# A nanobody against the Thermoprotei protein DRO23_05000

The surface that this nanobody covered on DRO23_05000, a UPF0248 protein from Thermoprotei, spanned β-strands, nearby loops and a short stretch of helix. It mixed aromatic and aliphatic side chains with charged ones.

Target sequence: MKKSAIRETLNRLLWDPKYKHSREHVIEYKHRENSREVIKKIYIKDIISIGGWYIIVKCGEREKVVPFHRITRIISQEGRVLWAKA

Starting nanobody: QVQLVESGGGLVQAGASLRLSCAASGSFYNALIILKGWYRQAPGKQRELVAAIMDDDGETNYADSVKGRFTISRDRAKNMVYLQMNSLKPEDTAVYYCNFVWRSSSGIKESWGQGTQVTVSS

This is the structural model for those sequences.
């Protein structure tokens, strides 16, 4: 199994002390509701754990599961695209 | 309590096909299954993702090494997940585990099966 670019990037942004300011970066992901697809946003700091092909994130009072293939972009507070799905 | 049981493994020649099945037993009465997946572990190697499926809409994801050869599917009503393995190679030899990620009243839970051996001879 190869690490995905997204998994390694998320681990770096979340856990590497060199990237401590990255916790305010935004992850955009696709979410499907019935017949609609919407883009939702979470912060790097909201990640509770990084699994083999998904992340668990804190969303208010509950946890959500976001698979890697639904993550589309990671964006800085200034709006700069730090990572994007090819 | 949720138990996962894999079946369908075995010894086959290179180029053959196998279909793995995984059944969940026990009660999912107050649970929402989110993800179903197949992992494998060859001797001396780390467990790796093979294929995964979103239970609600059926969207899939595959390891590069199996794309085009393996197909994951599920049956939501029966709480089952399947892995159709075509064009098997010796490199596919491993113990295959099914994995469910699900929401209980106490949070996100992860369940694993005991594994089923797949051996592909040249």
């Amino acid at each position: 199994m190869k690490k995905s670019a997204i998994r390694e990037t998320l681990n770096r942004l979340l856990w590497d002390p060199k990237y401590k300011h990255s916790r305010e970066h935004v992850i955009e992901y696709k979410h499907r509701e019935n017949s609609r697809e919407v883009i939702k946003k979470i912060y790097i700091k909201d990640i509770i754990s990084i699994g083999g092909w998904y992340i668990i994130v804190k969303c208010g009072e509950r946890e959500k599961v976001v698979p890697f293939h639904r993550i589309t972009r990671i964006i800085s507070q200034e709006g700069r695209v730090l990572w994007a799905k090819a | 309590q949720v138990q996962l049981v894999e079946s369908g493994g075995g010894l086959v020649q290179a180029g053959a096909s196998l279909r793995l099945s995984c059944a969940a037993s026990g009660s999912f009465y107050n649970a929402l299954i989110i993800l179903k997946g197949w992992y494998r572990q060859a001797p001396g190697k780390q467990r790796e993702l093979v294929a995964a499926i979103m239970d609600d809409d059926g969207e899939t994801n595959y390891a590069d090494s199996v794309k085009g050869r393996f197909t994951i599917s599920r049956d939501r009503a029966k709480n089952m997940v399947y892995l159709q393995m075509n064009s098997l190679k010796p490199e596919d030899t491993a113990v295959y585990y099914c994995n469910f990620v699900w929401r209980s009243s106490s949070g996100i839970k992860e369940s694993w099966g005991q594994g089923t051996q797949v051996t592909v001879s040249s």

Nothing here was measured: every structure and every effect on binding is a prediction. Residues are numbered sequentially along each chain, not by an antibody scheme, and belong to the nanobody unless marked as the target's. Each round mutated the best design so far, the incumbent, and was compared with it.

## CDR1 and CDR2 around the target's W53 and V65

Round 1 changed L to V at position 35, in CDR1, for a predicted loss. The leucine had packed against target W53, Y54 and V65, and the mutant could not be placed with confidence. Valine is also hydrophobic, but shorter and branched nearer the backbone, so it probably filled this patch less well.

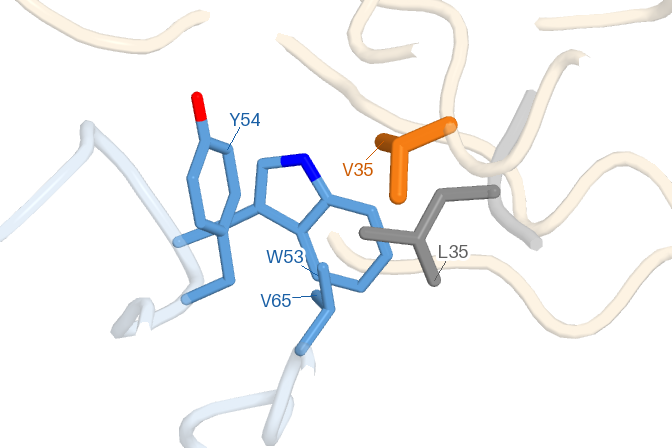
L to V at position 35, with the old side chain gray, the new one orange, and target W53, Y54 and V65 blue. Only one of the repeated predictions is pictured each time, with dashes for its possible hydrogen bonds; some don't hold up in repeat predictions, and the text doesn't count them.

Round 2 combined L to H at position 35 with E to L at position 110, in CDR3, and was far less likely to bind, by the model. No reliable pose emerged. Histidine brought a polar ring to a hydrophobic patch, while leucine could not make the glutamate's hydrogen bond to target Y54. Either could have mattered.

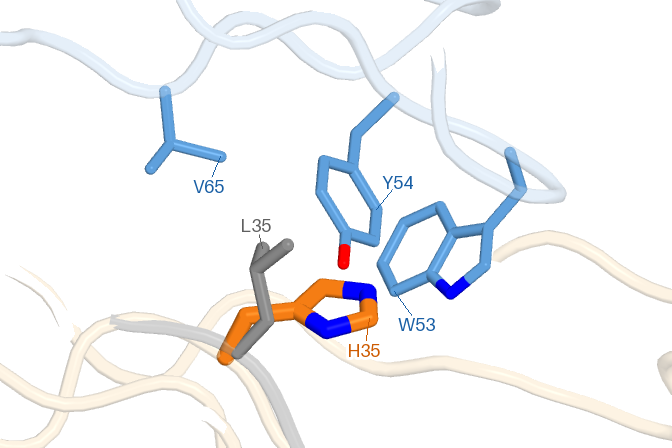
L to H at position 35, laid onto the incumbent's pose, with target W53, Y54 and V65.

In round 3, I to V at position 53, in CDR2, left predicted binding about the same. Both side chains only grazed target W53, so trimming a methyl group had little to disturb, although framework Y39 lost its hydrogen bond to that tryptophan.

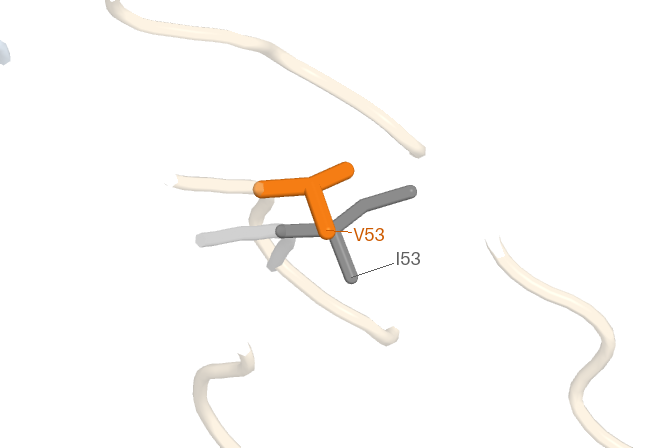
I to V at position 53, with no target residue close enough to draw.

Round 4 paired K to F at position 36, in CDR1, with M to Y at position 54, in CDR2, and was predicted to bind more weakly. The lysine had only brushed target W53, whereas the methionine lay against target P67 and R70. A rigid ring may have fitted worse than flexible methionine, but the mutant's pose was uncertain.

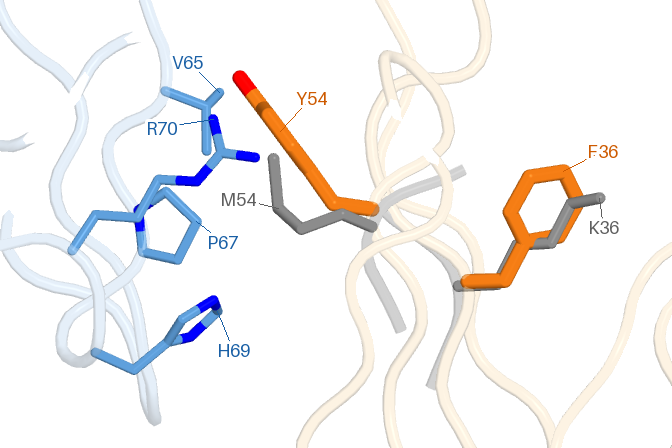
M to Y at position 54 and K to F at position 36, with target V65, P67, H69 and R70.

A predicted loss also followed round 5, M to F at position 54 with W to L at position 102, in CDR3. Again the model found no dependable pose. W102 had made no lasting target contact, which cast suspicion on the ring at 54, though losing the tryptophan could have reshaped CDR3.

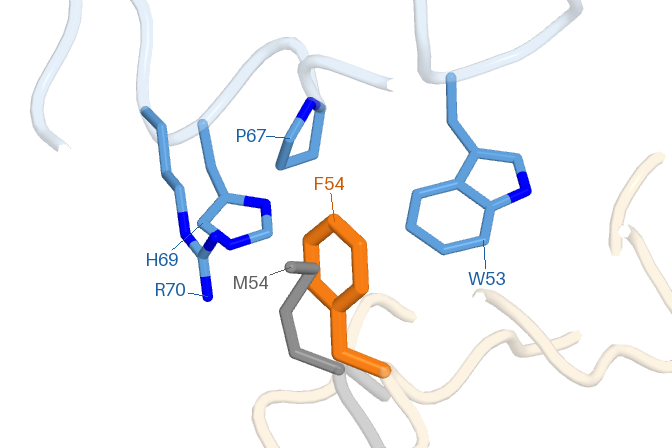
M to F at position 54, with target W53, P67, H69 and R70.

Round 6, I to V at position 34 in CDR1, was predicted to be neutral. Valine rested on target V65 as isoleucine had, suggesting that the smaller branched side chain was sufficient. The starting design remained the incumbent.

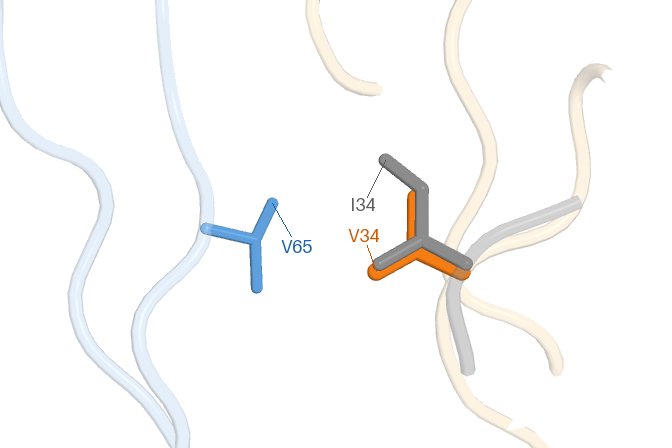
I to V at position 34, with target V65.

## The loops along the target's E63 strand

Round 7 changed Y to E at position 29, in CDR1, and D to L at position 56, in CDR2, giving a predicted gain and a new incumbent. Position 29 had no steady target contact before or after, and the aspartate's marginal contact with target R70 disappeared.

The pose shifted, however. I34 moved from target V65 to E63, and L35 also left target V65. M54 traded target R70 for V65, and N61 gained packing against target W53. The benefit may have come from this reseating, but neither mutation could be credited alone.

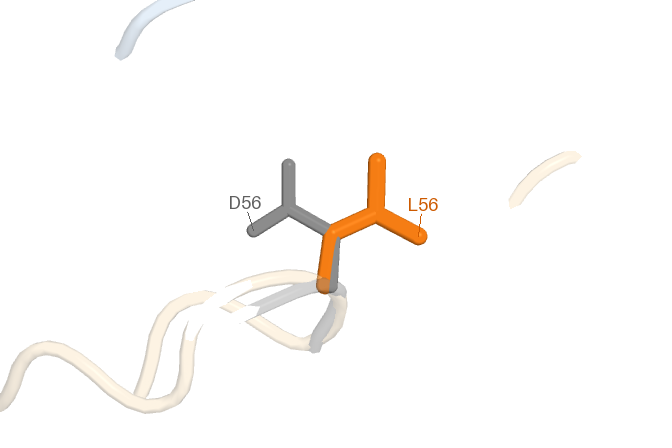
D to L at position 56, with the old binder laid onto the new pose and no target residue close enough to draw.

With M to L at position 54 and V to T at position 101, in CDR3, round 8 was less likely to bind, by the model. Leucine kept methionine's packing on target V65, and threonine, like valine, lightly touched target Y54 and I56. These contacts did not explain the loss.

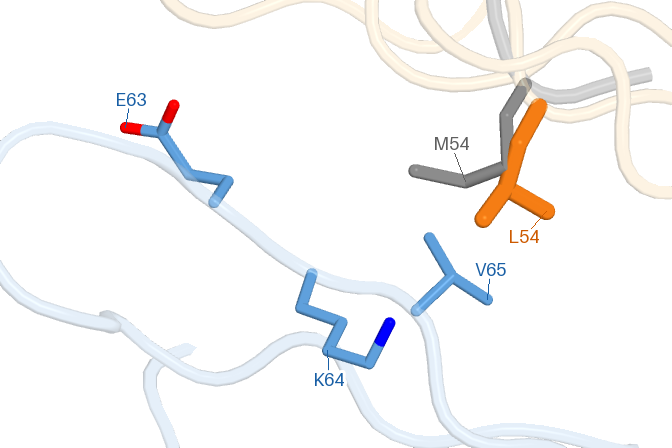
M to L at position 54, with target E63, K64 and V65.

Round 9 made a single mutation, L to R at position 32 in CDR1, which was predicted to bind more tightly and was carried forward. Leucine had scarcely reached target E63, whereas the long, positive arginine formed a salt bridge with it. This charge pairing was the likely cause, perhaps helped by new packing between L56 and target R62.

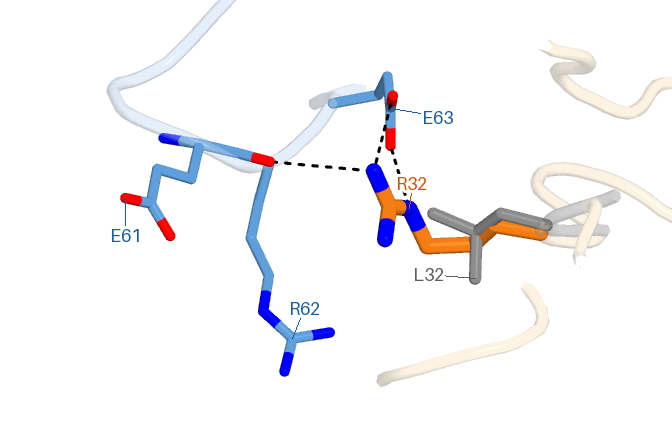
L to R at position 32, with target E61, R62 and E63.

## CDR2 and CDR3 beside the target's aromatic pair

Round 10 introduced A to Y at position 52 and N to Y at position 61, both in CDR2, and brought a large predicted loss. Both original residues had packed on target W53, and the asparagine also hydrogen-bonded to target H69. The mutant had no trustworthy pose, plausibly because bulky rings crowded a site that smaller side chains already filled.

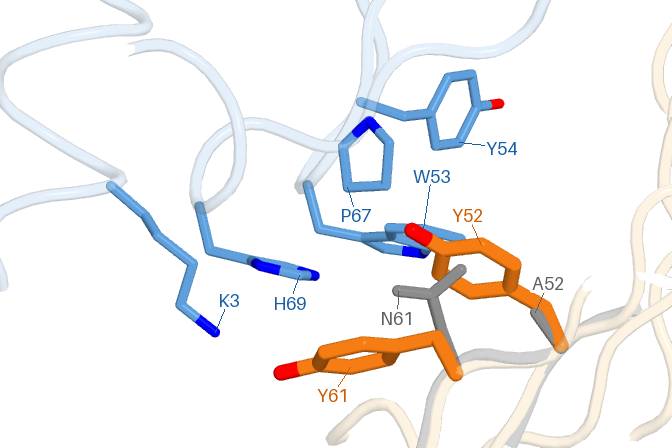
A to Y at position 52 and N to Y at position 61, laid onto the incumbent's pose, with target W53, Y54, P67 and H69.

Round 11, V to A at position 101, was predicted to bind much more weakly. Valine had skimmed target Y54 and I56, and alanine reached only the tyrosine. So small a contact change hardly explained the result. Valine's hydrophobic branch may have supported CDR3, which would also fit the loss in the threonine-containing mutant of round 8.

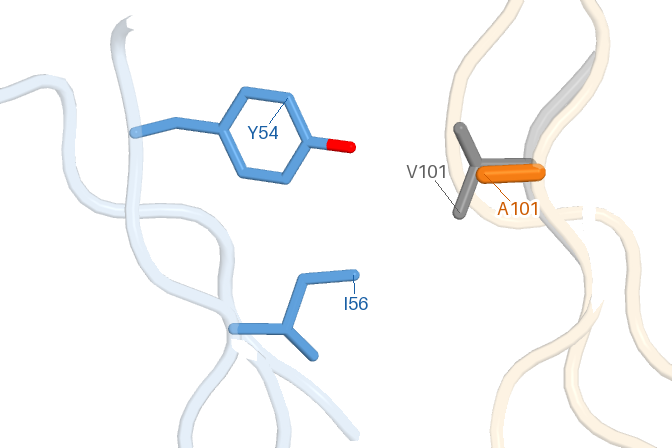
V to A at position 101, with target Y54 and I56.

Predicted binding held level in round 12, with I to V at position 108 and E to K at position 110, both in CDR3. Valine kept isoleucine's packing on target I48 and S49. The glutamate by now only grazed target Y54, and lysine merely brushed target G51 and Y54, which may be why the charge reversal was tolerated. R103 gained packing on target I48 but approached the like charge of target K58.

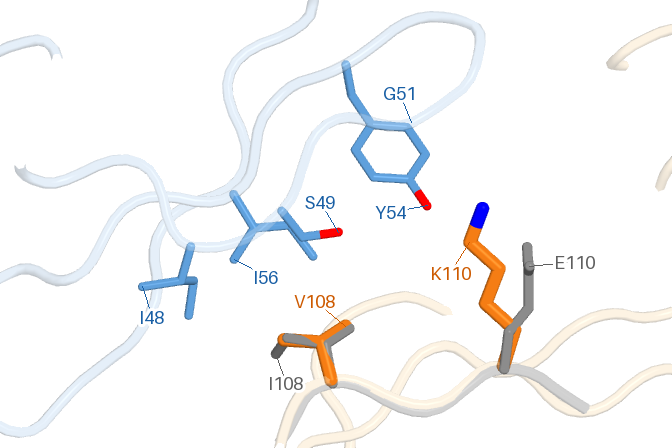
I to V at position 108 and E to K at position 110, with target I48, S49, G51, Y54 and I56.

Round 13 tried L to F at position 56 and E to W at position 110, with no clear predicted change. Phenylalanine lay against target R62 as leucine had, and tryptophan found no steady partner, so the added bulk apparently offered nothing. The round 9 design stayed the incumbent.

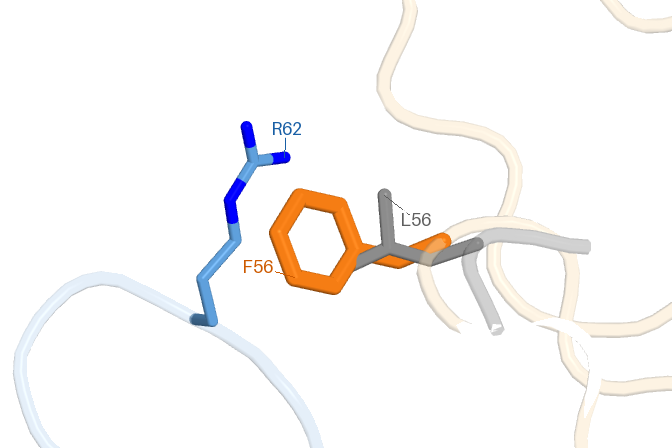
L to F at position 56, with target R62.

## CDR1 and CDR2 over the target's V65

Round 14, A to I at position 31 in CDR1 with M to A at position 54, was more likely to bind, by the model, and became the incumbent. Position 31 had no stable target contact in either form. Alanine gave up methionine's packing on target V65 and P67, while L35 regained target V65. Less bulk at 54 may have let CDR1 settle, consistent with the losses in rounds that placed Y, F or L there, but none of those mutations, nor this one, was tested alone.

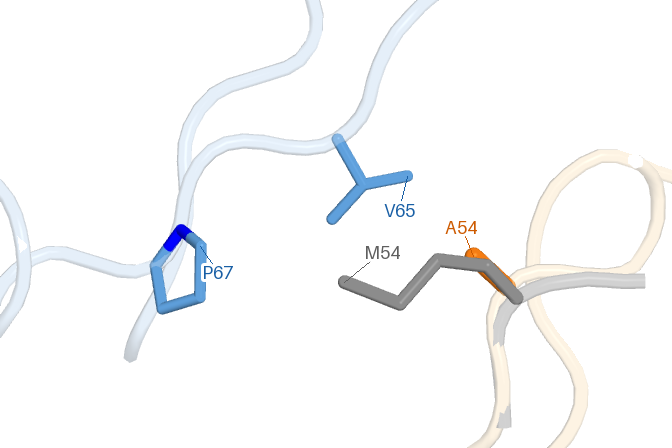
M to A at position 54, with target V65 and P67.

Round 15 coupled R to E at position 32 with L to W at position 35, for a large predicted loss. No convincing pose was found. Glutamate would face a like charge at target E63 in place of arginine's salt bridge, and tryptophan was probably too large for leucine's place against target W53, Y54 and V65. Their effects could not be separated.

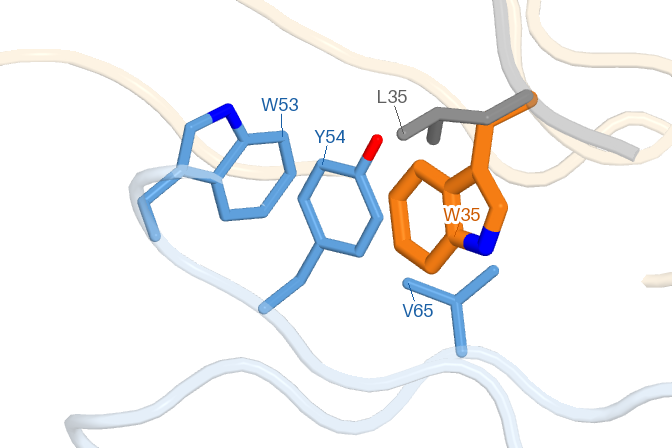
L to W at position 35, laid onto the incumbent's pose, with target W53, Y54 and V65.

In round 16, D to S at position 55, in CDR2, and S to G at position 106, in CDR3, made little predicted difference. Neither position engaged the target steadily, before or after. Y39, A54 and L56 gained packing on target W53, V65 and K64 respectively, while I108 lost target I48.

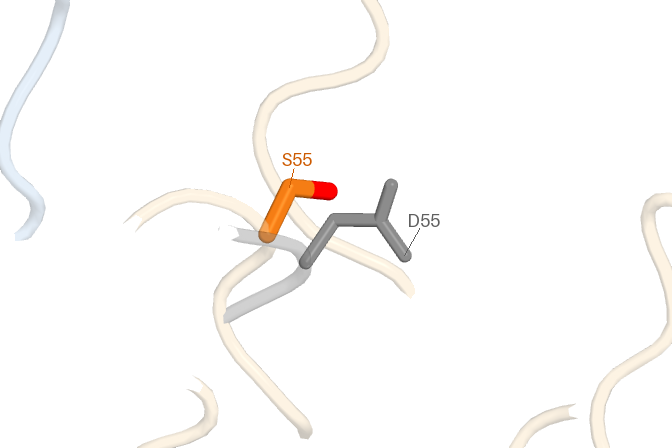
D to S at position 55, in the double mutant, with no target residue close enough to draw.

Round 17 tested D to S at position 55 alone, and predicted binding was again essentially unchanged. The serine made no steady contact. The new packing of A54 and L56 recurred, and D57 formed a salt bridge with target K64, showing that added contacts need not improve a design.

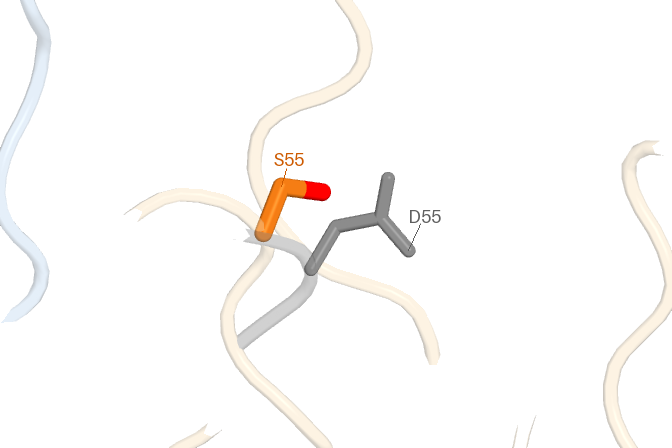
D to S at position 55 alone, with no target residue close enough to draw.

## The whole interface

The best design was that of round 14, which had a confidently modelled interface and was predicted to bind far more tightly than the start. It carried Y to E at position 29, A to I at 31, L to R at 32, M to A at 54 and D to L at 56.

Final nanobody: QVQLVESGGGLVQAGASLRLSCAASGSFENIRIILKGWYRQAPGKQRELVAAIADLDGETNYADSVKGRFTISRDRAKNMVYLQMNSLKPEDTAVYYCNFVWRSSSGIKESWGQGTQVTVSS

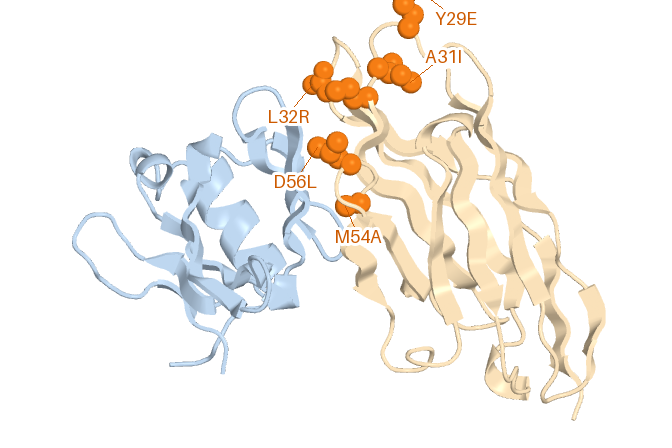
The final complex, with the target pale blue, the nanobody pale orange and side chains that differ from the start as orange spheres.

The predictions favored a close fit around the target's aromatic pair. Leucine at 35 covered target W53, Y54 and V65, while framework Y39 and L49, small A52 and polar N61 surrounded the tryptophan. N61 also packed on target P67 and hydrogen-bonded to target H69. Branched hydrophobic residues suited 34, against target I56 and E63, and 108, against target I48 and S49.

They also favored complementary charge. Arginine at 32, the only gain traced to a single mutation, joined R103 in pairing with target E63, and E59 paired with target R70. Valine was preferred at 101, and alanine at 54 was favored more tentatively, while 55 and, in the shifted pose, 110 tolerated change.

The modelled results argued most directly against shortening L35 or V101. With less certainty, because the mutations came in pairs, they also argued against rings at 35, 52, 54 and 61, and against a negative charge at 32.